User: A loop tyrosine sits at the centre of this site, touched by both antibody chains. The target is an IreB family regulatory phosphoprotein from Tumebacillus: MSNLDKTMIFRLDQESELLNEIITSVVPALREQGYDAARQLAGFIVTGESNYITSANNARATMAKMDRLLAVEQILNDYFKLKGL

The starting antibody Fv is: VH: QVQLPESGPRLVKPSETLSLTCSVSGESISNSSYSWTWIRQHPGKGLEWIGNIYYDGETFYSPSLKTRLTISIDTSKNQFYLRLNSATAADTAVYYCARPKLLVLGSPHLPPLEVVWGQGTTVTVSS VL: DIVMTQSPLSLPVTPGEPASISCRSSQSIYNEDVGSRLDWYLQKPGQSPQLLIYLASNRASGVPDRFSGSGSGTYFTLKISRVEAEDVGVYYCMQSLKGTSTFGQGTKVEIK

Predicted structure:
């Protein structure tokens, strides 16, 4: 395994952990404010517009760290595993 | 049409656990657009919000009840539950389950919100 | 805990006349994204409560336009422009600022 391959695997592992941390902190923040968390996160992922995310609990700043393409890829891969794909 | 019948013992002895079930019919409890809520009404007094749960098990509890309170969900049975430990006469009330629609940001044309309520069940805590 | 205080607690009314109920919170319930997290409920005799107003001023589905809400921050008002006999019951305000909720004590509206 090349050094470049090891670096990319490490980045993907760290990005996956960051995504989980972002979602697990932002979902409660959206729910604390009474919002439909899945609807709001989907709106942000599709558009990049921060107004889908509550300003409370630093949630917008947390979401700004997220790579939206990588987040969608991870979500799709998890769904594929659920369906046995 | 969504219905939320409450069920459980109508009489609970002091110090025992008050346990109730809300059975959801007409829709899936695994819907991320709602929270699943317990509210009670004391005799001759008003409403008290107890807490809620989301389909994935996340809960929010009233601070005054938090130390005695557990709300849980079983999505396979389409039910959510209330457990209130160490019951006292002050826990005598009509208990309601409710399903509020969650808010959505970023859209200028949100539909009006709604809350669906159960019929309520009376629980008496006495010796 | 955010305390919600309603006034009056008992409100006798004459059909056709206006009615007004106030609700005060012990601290601001203003949210910068949506405004004040204040809802109004009506519990008619023998019924479960029903949502009337959400976010201080928005009517819920099926609520007649004779009901209106106003206020911001710590002081809120529910108005009924022309009371009808079917409007009797107990009115509650509720705050939902921080993931938990608190009701006011209720205002009993009845025909005098």
């Amino acid at each position: 395994m090349s050094n470049l391959d090891k670096t990319m695997i490490f980045r993907l592992d760290q990005e996956s952990e960051l995504l989980n941390e972002i979602i697990t902190s932002v979902v409660p923040a959206l729910r604390e404010q009474g919002y439909d968390a899945a609807r709001q996160l989907a709106g942000f992922i599709v558009t990049g517009e921060s107004n889908y995310i509550t300003s409370a609990n630093n949630a917008r700043a947390t979401m700004a760290k997220m790579d939206r393409l990588l987040a969608v890829e991870q979500i799709l891969n998890d769904y594929f595993k659920l369906k046995g794909l | 049409q969504v219905q939320l019948p409450e069920s459980g013992p109508r009489l609970v002895k002091p110090s025992e656990t008050l346990s109730l079930t809300c059975s959801v019919s007409g829709e899936s409890i695994s819907n991320s657009s709602y929270s699943w809520t317990w509210i009670r009404q004391h005799p001759g007094k008003g409403l008290e919000w107890i807490g809620n749960i989301y389909y994935d098990g996340e809960t929010f509890y009233s601070p005054s009840l938090k130390t005695r309170l557990t709300i849980s969900i079983d999505t396979s049975k389409n039910q959510f539950y209330l457990r209130l430990n160490s019951a006292t006469a002050a826990d005598t009330a009509v208990y309601y389950c409710a399903r509020p629609k969650l808010l959505v940001l970023g859209s200028p044309h949100l539909p009006p919100l709604e809350v669906v309520w159960g019929q309520g069940t009376t629980v008496t805590v006495s010796s | 805990d955010i305390v919600m205080t309603q006034s009056p607690l008992s409100l006798p009314v004459t059909p056709g006349e206006p009615a007004s109920i106030s609700c005060r919170s012990s601290q601001s319930i203003y949210n910068e994204d949506v405004g004040s997290r204040l809802d109004w409920y009506l519990q008619k005799p023998g019924q479960s409560p029903q949502l009337l107003i959400y976010l201080a001023s928005n009517r819920a589905s099926g609520v007649p336009d004779r009901f209106s809400g106003s206020g911001s921050g710590t002081y809120f008002t529910l108005k009924i422009s022309r009371v009808e006999a079917e409007d009797v019951g107990v009115y509650y305000c509720m705050q939902s600022l921080k993931g938990t909720s608190t009701f006011g004590q209720g205002t009993k509206v009845e025909i005098k």

How should I read the results?

Advisor: All structures and binding effects are predictions from modelled interfaces, not measurements. Numbering is sequential along each chain. Binder residues carry VH or VL; the rest, like that tyrosine, Y35, are the target's. The baseline is the best design so far.

User: In CDR-L1, VL D33 hydrogen-bonds to T54 and S55 and salt-bridges R60, while VL R37 bonds to the Q33 backbone. What about VL D33→N + VL R37→D?

Advisor: Predicted binding is far weaker, with no reliable pose. Removing the charge facing R60 and reversing the one near Q33 could each hurt; this variant cannot separate them.

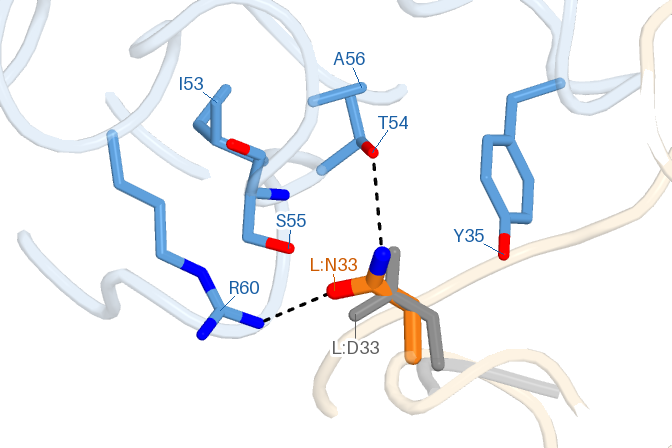
VL D33→N near T54, S55 and R60, with the old side chain gray, the new one orange and target residues blue. Throughout, dashed lines are the polar contacts of just the one model drawn; the description keeps to bonds found in a majority of the models.

User: VH S33, in CDR-H1, hydrogen-bonds to D36. How does VH S33→Y do?

Advisor: It ranks worse, and its placement is uncertain. Tyrosine probably holds its hydroxyl too far out to replace serine's.

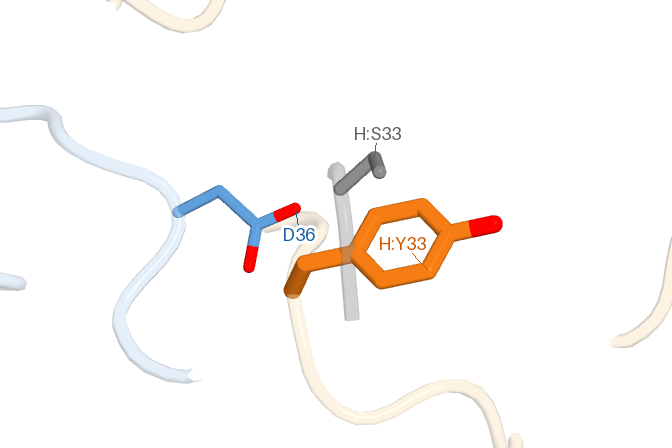
VH S33→Y beside D36.

User: VL T100, in CDR-L3, has no consistent target contact. And VL T100→R?

Advisor: That is a predicted gain, and it becomes the baseline. The arginine only grazes E32, so the benefit may be loose attraction between opposite charges.

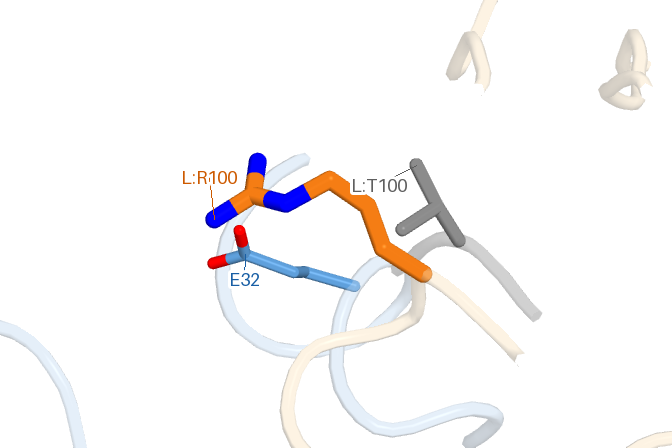
VL T100→R beside E32.

User: In CDR-H3, VH L103 rests on Y35 and forms backbone hydrogen bonds with G34 and D36. What does VH L103→P do?

Advisor: It is predicted to be very harmful, leaving no dependable pose. Proline lacks an amide hydrogen and restricts the backbone, which likely disrupts that pairing.

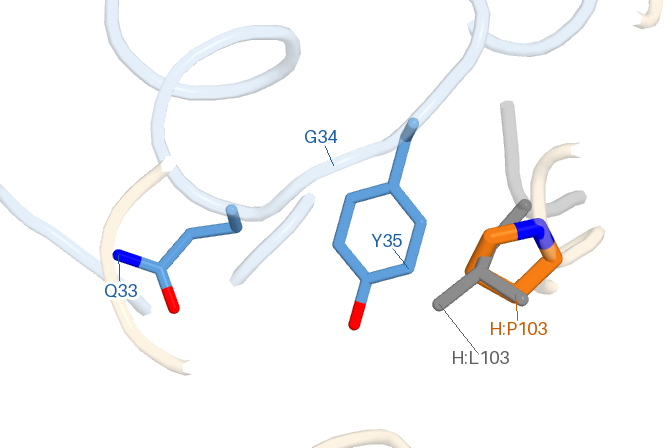
VH L103→P near Q33, G34 and Y35.

User: VL N31, in CDR-L1, hydrogen-bonds to Q33 and Y35. What about VL N31→D?

Advisor: Predicted binding is stronger, so the substitution is kept. The aspartate only brushes those residues, but VL R37 gains a bond to Y35 and VH L105 meets T54. Meanwhile VH L102 leaves G34, VH V104 leaves R39, and VH L103 loses its D36 bond. These shifts don't clearly explain the gain.

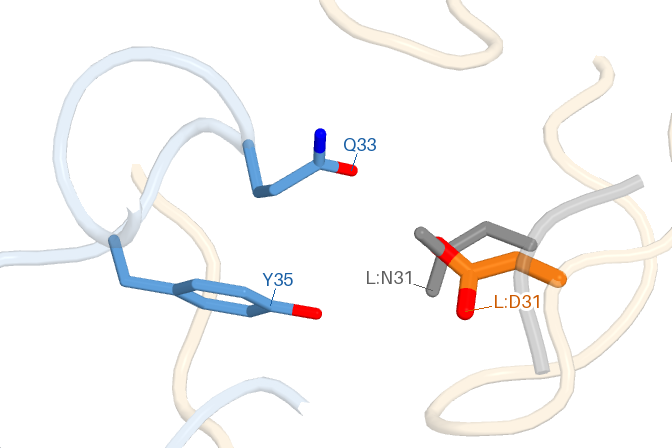
VL N31→D beside Q33 and Y35.

User: VH F60, in CDR-H2, lies against R31 and E32, and VH L102 against Y35 and D36. How does VH F60→L + VH L102→I fare?

Advisor: The predicted loss is large. The new leucine has no stable contact, the isoleucine keeps only Y35, and VH E58 leaves P28, despite a new backbone bond from VH G106 to N51. Losing the aromatic ring may matter, but either substitution could be responsible.

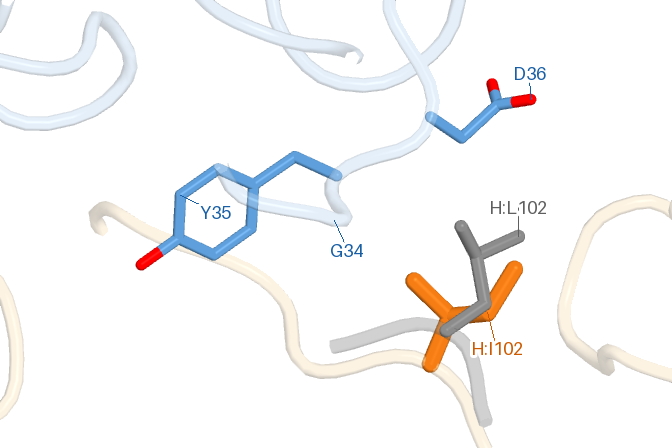
VH L102→I near G34, Y35 and D36.

User: VL R37 now bonds to Y35 and the Q33 backbone. What happens with VL R37→Y?

Advisor: The variant ranks far worse and has no trustworthy pose. Arginine's long, flexible hydrogen-bond donor probably reaches partners that neither tyrosine nor the earlier aspartate can.

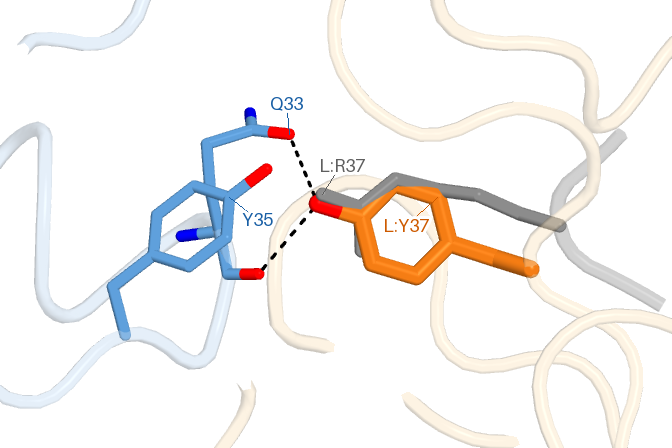
VL R37→Y beside Q33 and Y35.

User: VH Y54, in CDR-H2, leans on R31 and bonds to its backbone. And VH Y54→R?

Advisor: Predicted binding is much weaker, with the pose unresolved. An aromatic ring suits an arginine neighbour, whereas another positive charge would likely repel it.

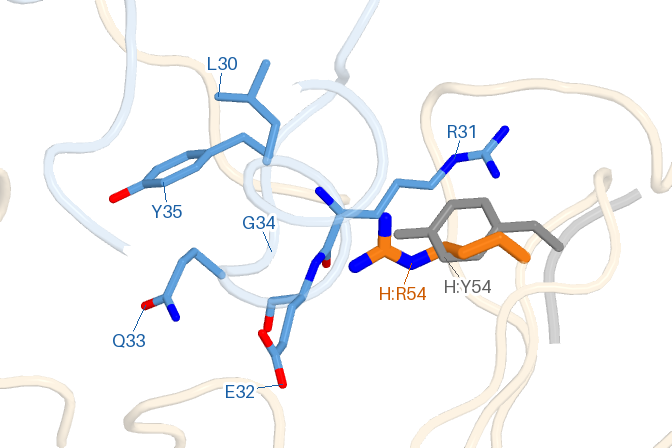
VH Y54→R laid onto the earlier design's pose, near R31, E32 and Y35.

User: VH V104, in CDR-H3, just skims Q40. What about VH V104→W?

Advisor: It is predicted to be harmless, ranking about level, and the baseline stays. Tryptophan lies against R39, while VH L102 regains G34 and VH L103 its D36 bond. There seems to be room for bulk, but no reward.

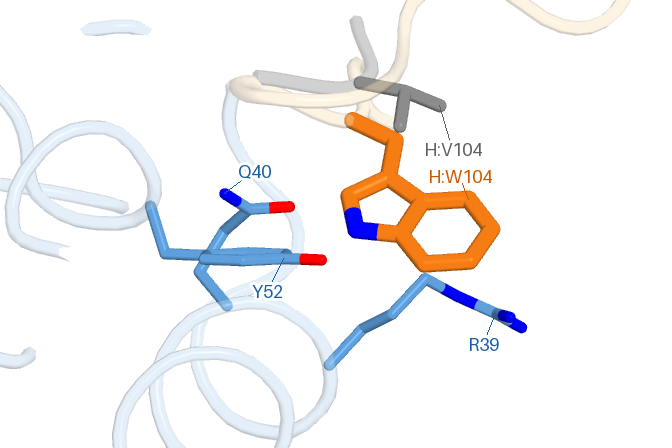
VH V104→W near R39, Q40 and Y52.

User: In the same loop, VH G106 lightly touches N51 and Y52, and VH P111 makes no lasting contact. What does VH G106→P + VH P111→G do?

Advisor: The pair ranks better and is carried forward. The new proline nestles against N51 and Y52, while the glycine stays off the target. VH L102 trades Y35 for G34, VH L105 leaves T54, and VH Y54 loses its bond to the R31 backbone. Proline may add packing and stiffen the loop, though neither substitution is tested alone.

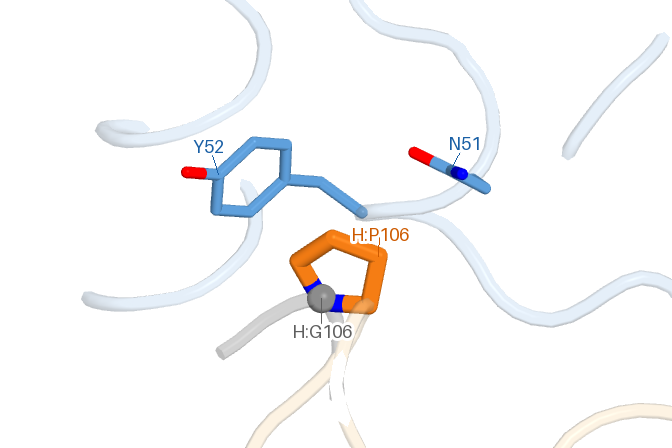
VH G106→P beside N51 and Y52.

User: VH E58, in CDR-H2, touches P28 and salt-bridges R31. How about VH E58→N?

Advisor: That is a predicted loss. Asparagine hydrogen-bonds to R31 but misses P28. Although VH Y54 recovers its R31 bond and VH L102 its Y35 contact, the charge and reach of glutamate appear to count for more.

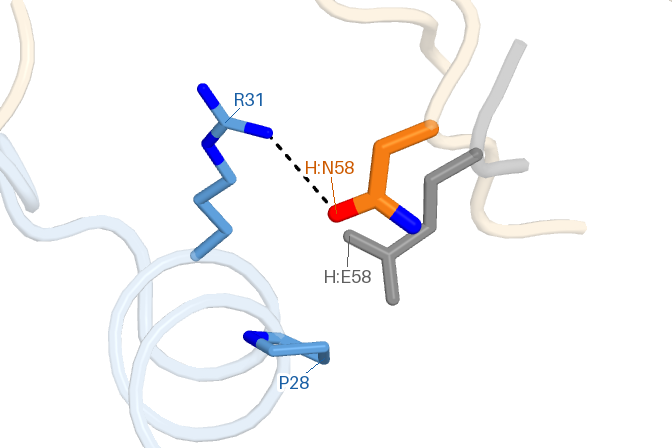
VH E58→N beside P28 and R31.

User: VL G99, in CDR-L3, sits just within reach of E32 and Q33. What about VH E58→H + VL G99→S?

Advisor: Together they rank far worse. Histidine keeps P28 but loses the salt bridge. Serine presses against E32 and bonds to the R31 and E32 backbone, and other contacts return, without compensating. The missing charge fits the previous result, though serine may contribute.

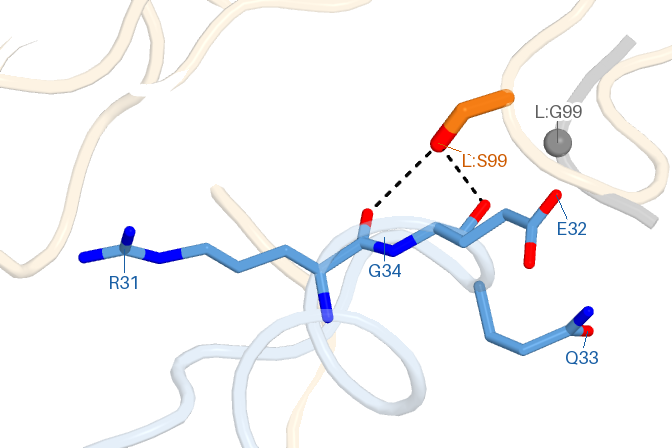
VL G99→S near R31, E32, Q33 and G34.

User: Back at VH F60, which covers R31 and E32, how does VH F60→R do?

Advisor: Predicted binding is far weaker. The arginine bonds to the P28 backbone but gives up the ring's contacts, and VH E58 slips off P28. Both leucine and arginine lose the packing on R31 and E32, suggesting a flat aromatic face belongs here.

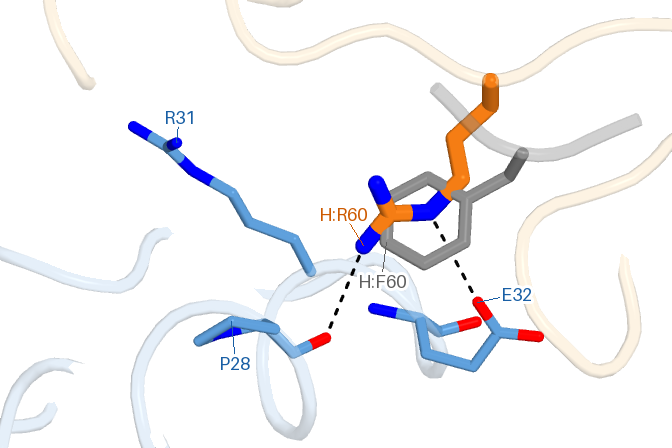
VH F60→R near P28, R31 and E32.

User: And VL G99→H, at the glycine bordering E32 and Q33?

Advisor: It brings a large predicted loss, even though histidine touches and hydrogen-bonds to E32. The contacts don't explain this. Possibly the loop needs glycine's small size or backbone freedom, which would also fit the serine variant.

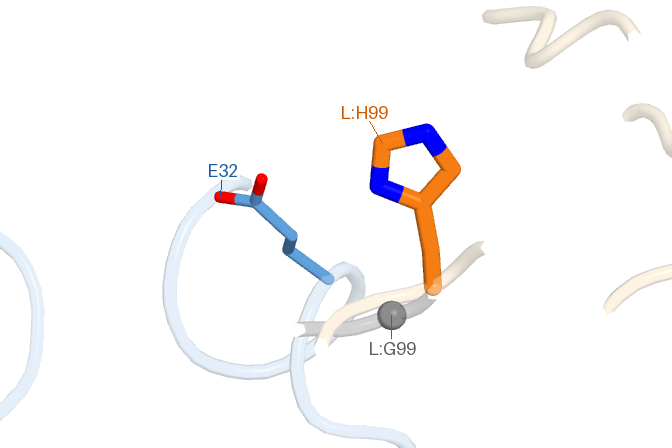
VL G99→H beside E32.

User: VH S33 bonds to D36, and VH P106 rests on N51 and Y52. What about VH S33→Y + VH P106→S?

Advisor: The combination is predicted to be very harmful. Tyrosine touches D36 without the hydrogen bond. Serine keeps both neighbours and bonds to N51, while VH L105 gains N51, I53 and T54. The tyrosine already ranked worse alone; losing proline's rigidity may add to the cost.

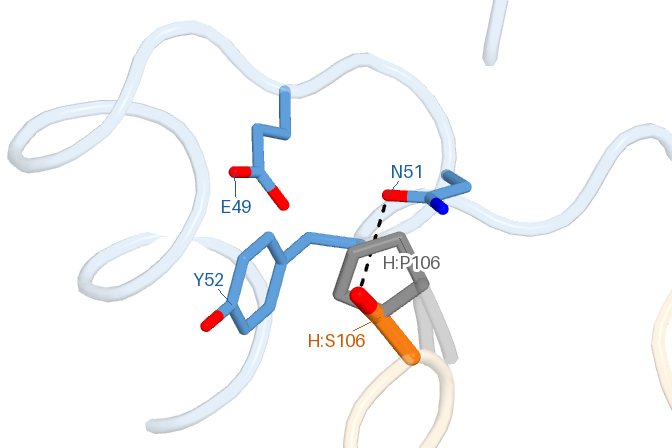
VH P106→S near E49, N51 and Y52.

User: VH L103 lies on Y35 and pairs with the G34 backbone. With VH P106 against N51 and Y52, how does VH L103→D + VH P106→R fare?

Advisor: It ranks far worse, with no credible pose. Both substitutions put charges where nonpolar side chains meet tyrosines, which is probably unfavorable, but their shares are unknown.

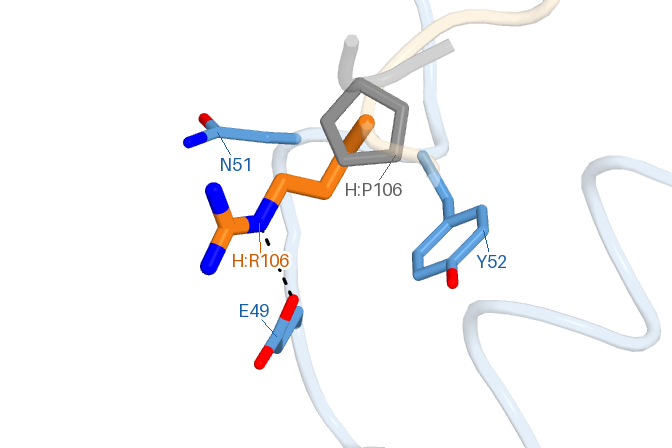
VH P106→R near E49, N51 and Y52.

User: Which design comes out on top?

Advisor: The one with VL T100→R + VL N31→D + VH G106→P + VH P111→G. It ranks far better than the start, with moderate confidence in its predicted interface: VH: QVQLPESGPRLVKPSETLSLTCSVSGESISNSSYSWTWIRQHPGKGLEWIGNIYYDGETFYSPSLKTRLTISIDTSKNQFYLRLNSATAADTAVYYCARPKLLVLPSPHLGPLEVVWGQGTTVTVSS VL: DIVMTQSPLSLPVTPGEPASISCRSSQSIYDEDVGSRLDWYLQKPGQSPQLLIYLASNRASGVPDRFSGSGSGTYFTLKISRVEAEDVGVYYCMQSLKGRSTFGQGTKVEIK

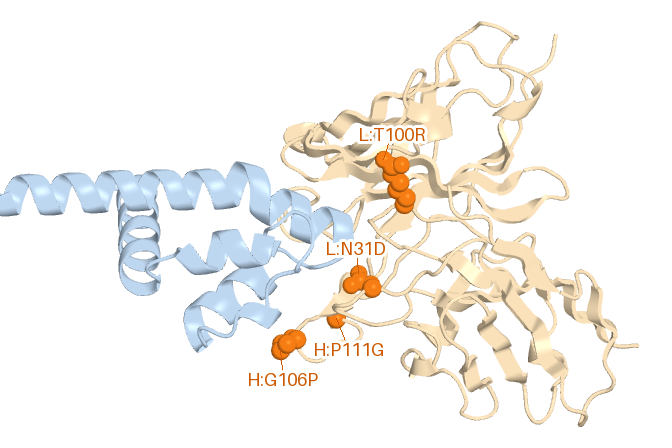
The final complex, with the target pale blue, the binder pale orange and side chains that differ from the start as orange spheres.

User: So what does this target want from a binder?

Advisor: Around R31, the predictions favor aromatic rings at VH Y54 and VH F60 and acids at VH E58 and VH D56, the last untested. Around Y35, they favor nonpolar VH L103 with its backbone bond to G34, and the long donor VL R37; VH L105 and VL V34 also cover that ring. D36 suits the small hydroxyl of VH S33, and VL D33 supplies an acid for R60.

At the edges, they favor VL D31, VL R100 near E32, and VH P106 against Y52 in combination with VH G111. They argue against arginines replacing the rings beside R31, removing the charge of VH E58, proline at VH 103, and enlarging VH S33 or VL G99. Extra contacts alone do not ensure stronger predicted binding.